How can a small helical protein cover an oily surface while also satisfying the charges and exposed backbone around it? That is the problem posed by this site on a DinB family protein from Planococcaceae. Its helices present aromatic and aliphatic side chains, and the neighboring loops carry both acidic and basic groups.

Target sequence: MMITRYLQNGLQGKYAHYQTDMLFNGLSWEMAGEKPEGSPHSVWELLFHMNYWQDFILAEMHEEKTESPEDLSESWPSSPFPSNEKEYTDAVTQFLKSLGRATQQASKDSLEEGLDGRKRTSADLLMVLINHNSYHAGQVVFARKLIGAWPPPDAEEKEE

The starting minibinder, 65 residues long: PNIYKMTAQEAYSYARALLADHLENGSKAARAELYKVIARLRVVFADDPFMQYILSNMQSAADDN

A model of the two together, with the target as the first chain:
């Protein structure tokens, strides 16, 4: 199905940036907290922010009660550093699981149906997610380059 | 209150309070004021398409109730 393939390719950043589900490969929690000069955010800050909005958008697709942040800063962590390794690895796992859920949403029969009697569809929400993830994926790659942590170790094996 | 003298954060917080008042109490006056604040915030965040998405969510929540 053409729309499904386009949305799933978009979720992975095909032809635009490094594959979304591999963005955080090979990055330790200590390096994720490094905030390089010239970057407004550490990779940890970006991962937290991307998780916040990815899960918000997924909740919208499932018609769950969602509330916009009470303060604009809520979608950003209080520190550029994860508190510990477990917090970082849990956030990476959360991101990958939610990305997988979004990928599954792209194949649903109801993809182009209005949500709760409104015109907005799951396809519209997937487009919001694709654009937001891809925008910040560029920032993640840039921040990783500035701290000397790009490419990920497995990227050197991509000879096709 | 003069919404045009508010900072972006103040106006956003005000919009959140108006939405909560409308959703909790059914205040039509709060909803009417909320629409004015959202219109202002759309201008403030004209170059932030993701914020436009967030503002549209807020407006839809008010429209549905």
């Amino acid at each position: 199905m053409m729309i499904t393939r386009y949305l799933q390719n978009g979720l992975q950043g095909k032809y635009a940036h490094y594959q979304t589900d591999m963005l955080f490969n090979g990055l330790s929690w200590e390096m994720a907290g490094e905030k390089p000069e010239g970057s407004p955010h550490s990779v940890w800050e970006l991962l937290f922010h991307m998780n916040y909005w990815q899960d918000f958008i997924l909740a919208e697709m499932h018609e769950e009660k969602t509330e916009s942040p009470e303060d604009l800063s809520e979608s950003w962590p209080s520190s550029p550093f994860p508190s510990n390794e477990k917090e970082y690895t849990d956030a990476v796992t959360q991101f990958l699981k939610s990305l997988g859920r979004a990928t599954q949403q792209a194949s649903k029969d109801s993809l182009e149906e209005g949500l709760d009697g409104r015109k907005r569809t799951s396809a519209d929400l997937l487009m919001v997610l694709i654009n937001h993830n891809s925008y910040h994926a560029g920032q993640v790659v840039f921040a990783r380059k500035l701290i000397g942590a790009w490419p990920p170790p497995d990227a050197e094996e991509k000879e096709e | 209150p003069n919404i045009y003298k508010m900072t972006a954060q103040e106006a956003y917080s005000y919009a959140r309070a108006l939405l909560a008042d409308h959703l909790e109490n059914g205040s039509k006056a709060a909803r009417a004021e909320l629409y004015k604040v959202i219109a202002r915030l759309r201008v403030v965040f004209a170059d932030d398409p993701f914020m436009q998405y967030i503002l549209s969510n807020m407006q839809s929540a008010a429209d549905d109730n």

Every effect described here is computed from the interface of a predicted structure, and none is measured. The starting design cannot be placed reliably on the target. Each variant is built on the current lead and compared with it, and only improvements are carried forward.

## Variant 1: F50M

What is the expected effect of F50M on binding?

Result: It is expected to enhance binding.

With Phe50 in its third helix, the binder has no settled position. With Met50, it docks, and the new side chain lies against the target's Trp53, Ile57, Val128 and His132. A flexible chain probably fits where a rigid ring cannot. This variant becomes the current lead.

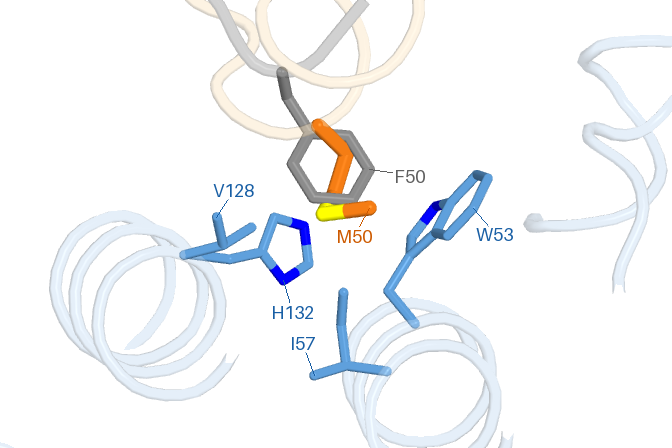
F50M, with the old side chain in gray, the new one in orange, and target Trp53, Ile57, Val128 and His132 in blue. Each close-up shows one of several predicted models, with close polar atoms joined by dashes; some don't hold up in repeat predictions, and the text doesn't count them.

## Variant 2: Y53F/I54V/N57D

Does Y53F/I54V/N57D reduce binding to the target?

Result: Yes, it reduces predicted binding.

In binder helix 3, Phe53 lacks the hydroxyl of Tyr53 and loses the hydrogen bonds to target Glu60 and Arg120. The shorter Val54 keeps target Trp53 but no longer reaches Ser68. Asp57 turns a hydrogen bond with target Arg120 into a salt bridge, which apparently does not make up for these losses.

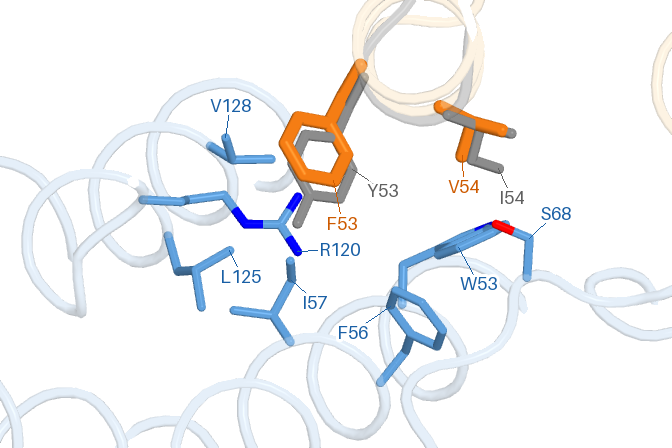
Y53F and I54V beside target Trp53, Phe56, Ile57, Ser68, Arg120, Leu125 and Val128.

## Variant 3: M50G/N57K

Does M50G/N57K represent an improvement in binding?

Result: Yes, a predicted improvement.

Binder Gly50 gives up the methionine's packing and only grazes target Trp53 and His132. Lys57 exchanges the asparagine's hydrogen bond to target Arg120 for a salt bridge with Glu60, while binder Ile54 gains target Phe56 and Pro69. Removing bulk may let the helix settle differently, but neither substitution can be credited alone. Both are carried forward.

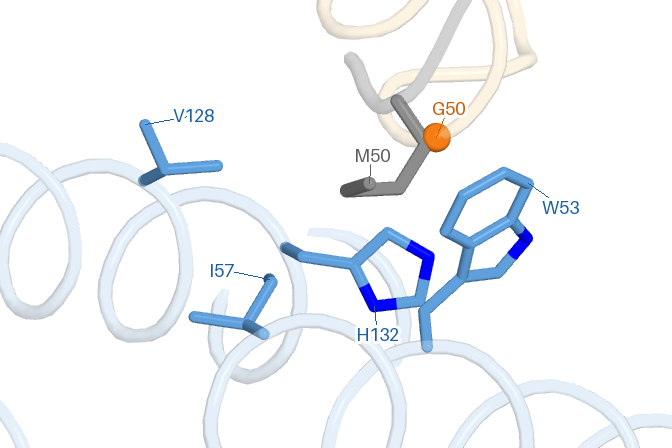
M50G beside target Trp53, Ile57, Val128 and His132.

## Variant 4: I54F

Does I54F gain or lose affinity relative to the current lead?

Result: It loses a great deal of predicted affinity.

Binder Phe54 meets the same target residues as Ile54: Trp53, Phe56, Ser68 and Pro69. The contacts therefore do not explain the loss, although a broad ring may fit this space less comfortably.

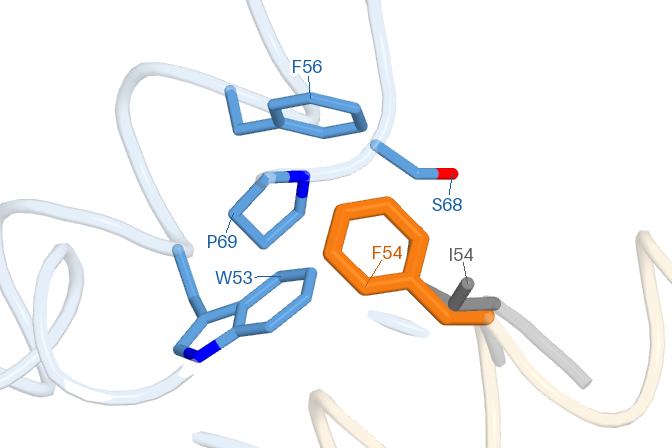
I54F among target Trp53, Phe56, Ser68 and Pro69.

## Variant 5: Y53Q

How should we rate Y53Q as a modification?

Result: Harmful, according to the prediction.

Binder Gln53 still hydrogen-bonds to target Glu60, but loses the tyrosine's packing against Glu60, Leu125 and Val128. This suggests that the ring's nonpolar surface supplies something a hydrogen bond alone cannot.

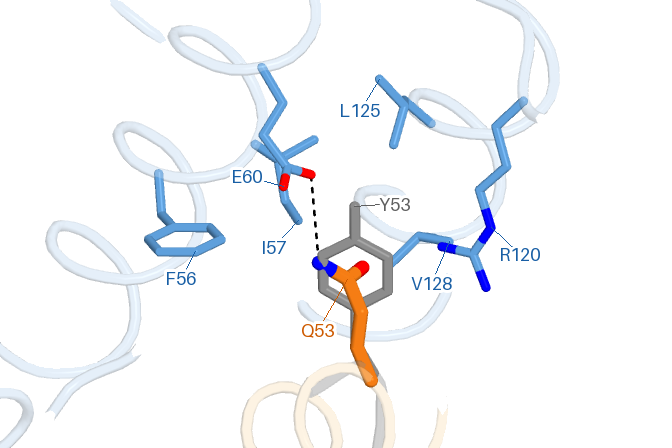
Y53Q beside target Phe56, Ile57, Glu60, Arg120, Leu125 and Val128.

## Variant 6: P49L/G50N/Y53L

Is P49L/G50N/Y53L better, worse or the same as the current lead?

Result: Far worse in predicted binding.

The binder no longer docks reliably. In the current lead, its Pro49 rests on target His132, Tyr135 and His136, Gly50 sits near target Trp53, and its Tyr53 covers target Leu125 and Val128. All these points along helix 3 change together, so we cannot divide the blame.

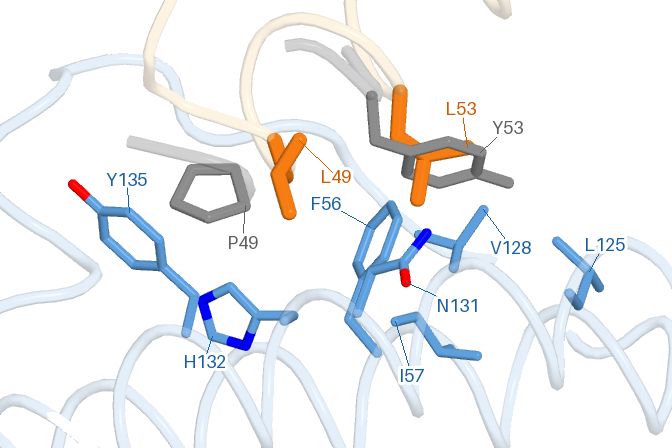
Y53L and P49L with target Phe56, Ile57, Leu125, Val128, His132 and Tyr135.

## Variant 7: A8L

What should we expect A8L to do to binding?

Result: It is expected to diminish binding.

Ala8, in binder helix 1, scarcely reaches target Leu72, whereas Leu8 packs against it. Added hydrophobic contact often helps, so the contacts leave this outcome unexplained.

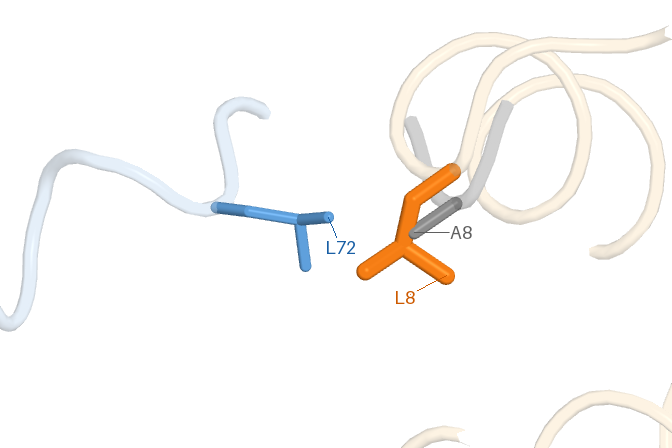
A8L next to target Leu72.

## Variant 8: G50L/I54Y

Does G50L/I54Y reduce binding?

Result: Yes, predicted binding falls sharply.

No dependable bound arrangement emerges. Both substitutions enlarge binder residues that face target Trp53, so crowding is a reasonable inference. That would agree with I54F, though neither change is isolated here.

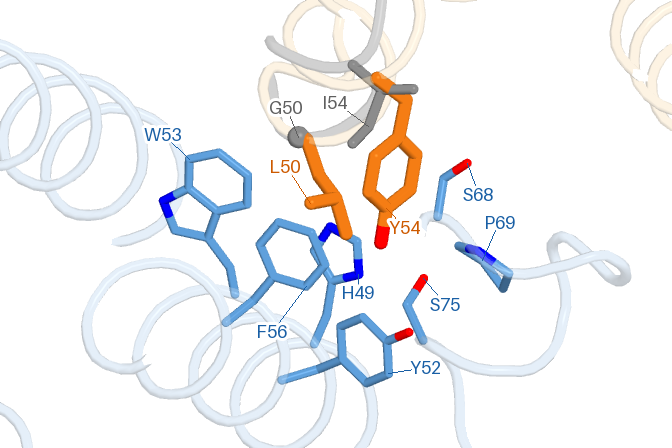
I54Y and G50L with target His49, Tyr52, Trp53, Phe56, Ser68, Pro69 and Ser75.

## Variant 9: Q9W/D47W/Y53K

Is Q9W/D47W/Y53K an improvement?

Result: No, a large predicted regression.

In the current lead, binder Gln9 hydrogen-bonds to the backbone of target Glu70 and Leu72, Asp47 to target Tyr135, and Tyr53 to target Glu60. The variant cannot be placed with confidence. Its tryptophans may be too bulky, and lysine may be a poor stand-in for the tyrosine ring.

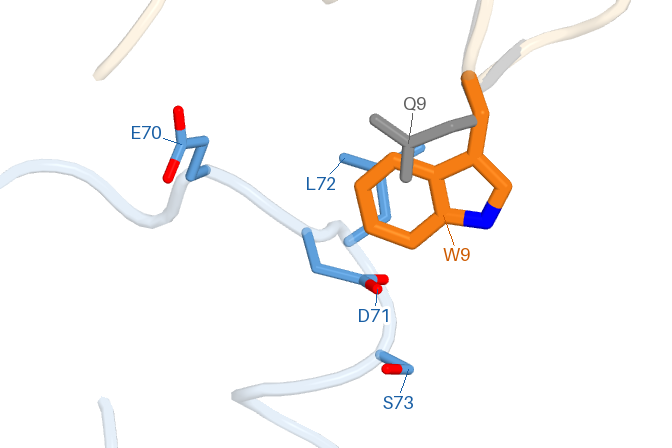
Q9W, laid onto the earlier design's pose, with target Glu70, Asp71, Leu72 and Ser73.

## Variant 10: Y12D

Does Y12D gain or lose affinity?

Result: It is predicted to lose affinity.

Tyr12, in binder helix 1, lies along target Pro69, Glu70 and Leu72 and hydrogen-bonds to the Pro69 backbone. Asp12 keeps only Leu72, and binder Arg16 stops packing against Glu70. Aspartate seems too short to span this loop, and its charge may be unwelcome among acidic residues.

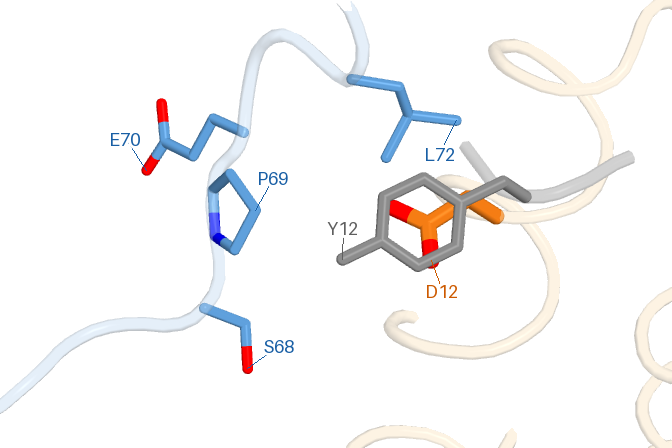
Y12D beside target Ser68, Pro69, Glu70 and Leu72.

## Variant 11: Y12E

How does the longer acid, Y12E, rate?

Result: Harmful to modelled binding.

Binder Glu12 also retains only target Leu72, and the same Arg16 packing disappears. An extra methylene restores neither the tyrosine's broad contact nor its hydrogen bond. Unlike a hydroxyl, a carboxylate has no hydrogen to offer a backbone carbonyl.

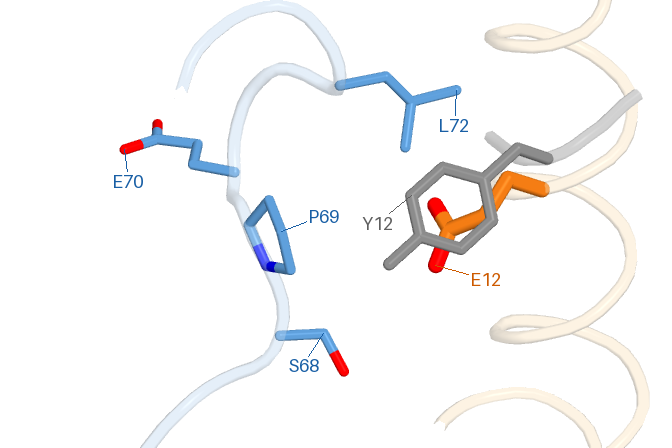
Y12E beside target Ser68, Pro69, Glu70 and Leu72.

## Variant 12: S60D

Is S60D better, worse or the same for binding?

Result: Better, as predicted.

Ser60, in binder helix 3, has no consistent partner. Asp60 comes just within reach of target Arg120, and binder Lys57 now leans on that arginine too. Opposite charges attract without close packing, which may explain the gain. S60D joins the current lead.

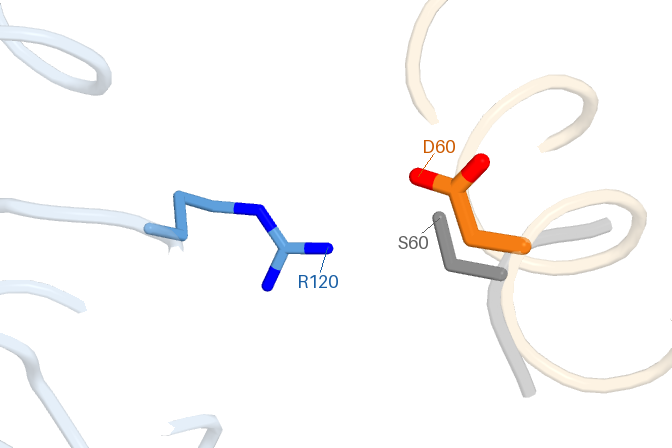
S60D near target Arg120.

## Variant 13: Y12F/R16Q/G50F

What is the expected effect of Y12F/R16Q/G50F?

Result: It is expected to diminish binding greatly.

The binder's placement becomes uncertain. Phe12 lacks the hydroxyl that bonds to target Pro69, Gln16 lacks the charge that pairs with target Glu70, and Phe50 restores the starting design's ring near target Trp53. Any of these could contribute.

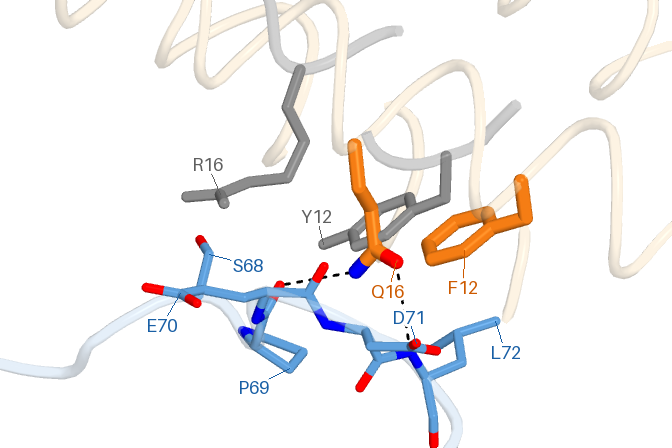
R16Q and Y12F with target Ser68, Pro69, Glu70, Asp71 and Leu72.

## Variant 14: Y53E/D64Q

Does Y53E/D64Q reduce binding?

Result: Yes, the computed reduction is large.

Binder Glu53 forms a salt bridge with target Arg120, but gives up the tyrosine's packing and puts negative charge beside target Glu60. Near the binder's end, Gln64 trades a faint contact with target Lys119 for one with Gly117. Given Y53Q, position 53 is the likelier cause, though it is not tested alone here.

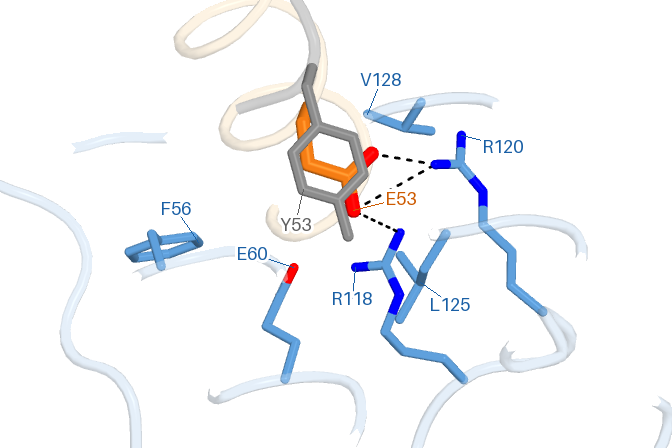
Y53E with target Phe56, Glu60, Arg118, Arg120, Leu125 and Val128.

## Variant 15: G50D/Y53F/K57D

Does G50D/Y53F/K57D improve binding?

Result: No, it is a severe regression in the prediction.

Binder Asp50 gains hydrogen bonds to target His49, His132 and His136. However, Phe53 loses the bond to target Glu60, and Asp57, although paired with target Arg120, confronts Glu60 with a like charge. Binder Arg16 also loses its salt bridge to target Glu70. The new polar contacts apparently cannot repay these costs.

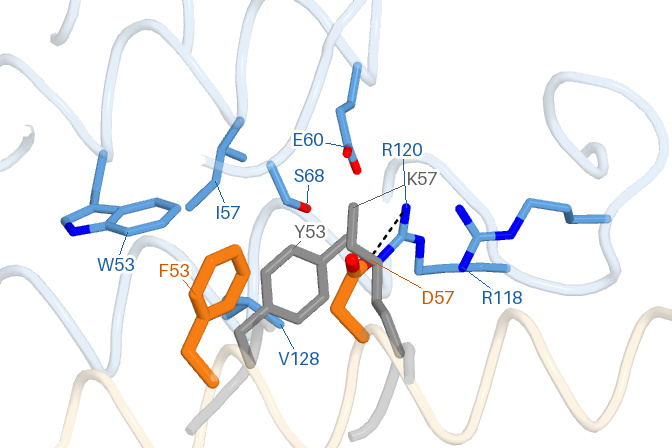
Y53F and K57D with target Trp53, Ile57, Glu60, Arg120 and Val128.

## Variant 16: D48Q/G50D

Does D48Q/G50D gain or lose affinity?

Result: It loses computed affinity.

Binder Gln48 drops the aspartate's hydrogen bond to target His49 and just brushes Trp76. Asp50 bonds to target His49 and His132, but binder Tyr12 and Ile54 lose their packing on target Pro69, and Met51 loses target Trp53. Filling the space beside glycine may shift the binder away from other contacts.

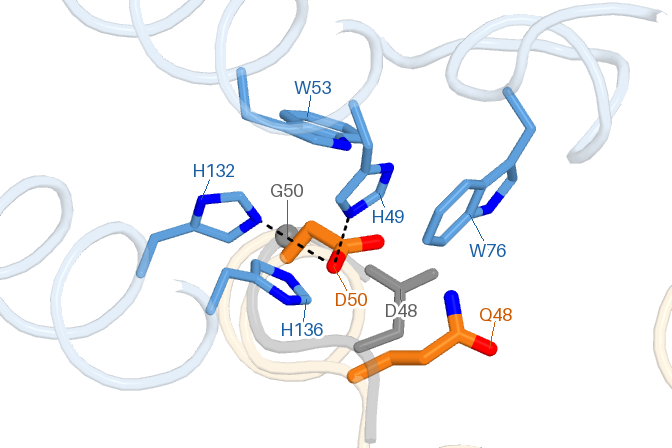
G50D and D48Q with target His49, Trp53, Trp76, His132 and His136.

## Variant 17: R16M

How should we rate R16M?

Result: Very harmful to predicted binding.

Arg16, in binder helix 1, both packs against target Glu70 and forms a salt bridge with it. Methionine offers a long chain without the charge, and no reliable complex is found. This single substitution suggests that the charge pair helps anchor the helix.

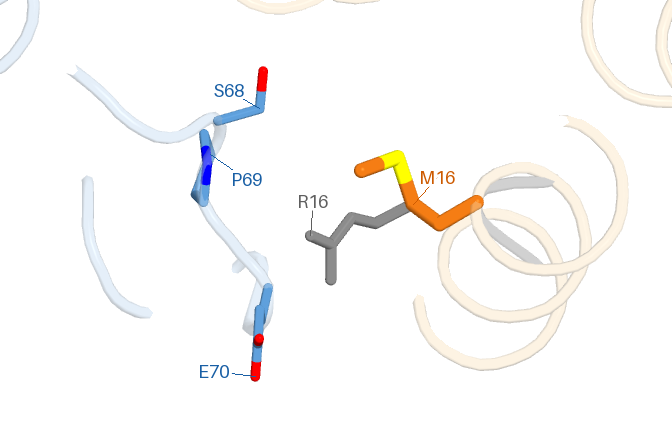
R16M, laid onto the earlier design's pose, with target Ser68, Pro69 and Glu70.

## Variant 18: F45L/D47N/D48Q

Is F45L/D47N/D48Q better, worse or the same as the current lead?

Result: Better in modelled binding.

Leu45, in binder helix 2, keeps the phenylalanine's contact with target Leu72. In the following loop, Asn47 stays in light contact with target Tyr135 and His136, while Gln48 loses the hydrogen bond to target His49. Binder Gln9 gains packing against target Asp71. These contacts do not clearly explain the improvement, though neutral amides may cost less than acids to withdraw from water. All three substitutions are kept.

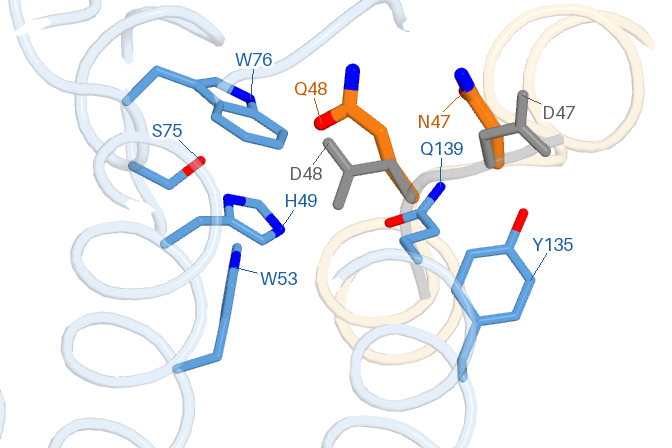
D47N and D48Q with target His49, Trp53, Ser75, Trp76, Tyr135 and Gln139.

## Variant 19: Y4D/N47D

What effect should we expect from Y4D/N47D?

Result: It is expected to have essentially no effect.

Binder position 4 makes no lasting target contact as either residue, and Asp47 skims target Tyr135 and His136 just as Asn47 does. Unless the substitutions cancel, charge at position 47 probably matters little. The current lead stands.

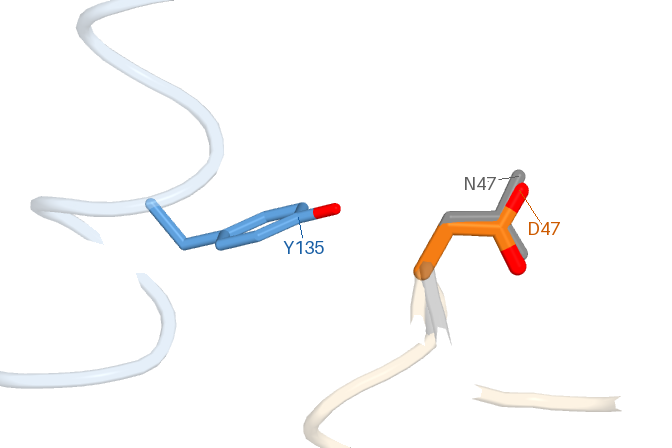
N47D next to target Tyr135.

## What this target wants

The best design is variant 18, which carries F45L/D47N/D48Q/F50G/N57K/S60D relative to the start. Its predicted binding is far better than the starting design's, and its interface is modelled with confidence.

Its sequence: PNIYKMTAQEAYSYARALLADHLENGSKAARAELYKVIARLRVVLANQPGMQYILSKMQDAADDN

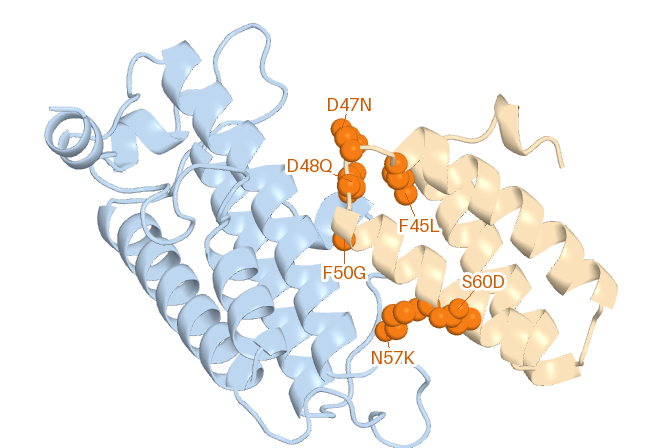
The whole final complex, with the target pale blue, the binder pale orange, and side chains that differ from the start as orange spheres.

On binder helix 3, the predictions favor a closely fitted nonpolar face. Pro49 meets target His132, Tyr135 and His136, and Met51 meets target Trp53 and Leu72. Isoleucine is preferred to an aromatic ring at position 54, against target Trp53 and Phe56. Position 53 favors tyrosine, which covers target Leu125 and Val128 while hydrogen-bonding to Glu60. Position 50 does best as glycine, although that substitution arrives together with Lys57, and methionine also permits docking.

Farther along that helix, the predictions favor complementary charges. In the best design, binder Lys57, Asp60 and Asp64 form salt bridges with target Glu60, Arg120 and Lys119, respectively.

On helix 1, they favor side chains that hold the target loop from Pro69 to Leu72: Gln9 to bond with its backbone, Tyr12 to supply both a ring and a hydrogen bond donor, and Arg16 to pair with target Glu70. Binder Leu45 adds nonpolar contact with Leu72.

The predictions argue against replacing binder Tyr53 or Arg16, placing acids at position 12, putting leucine at position 8, or introducing rings at positions 50 and 54. Variants with aspartate at 50 or 57 also fare poorly, though always alongside other substitutions. At this site, a new contact needs to be weighed against the packing and charge pairing it displaces.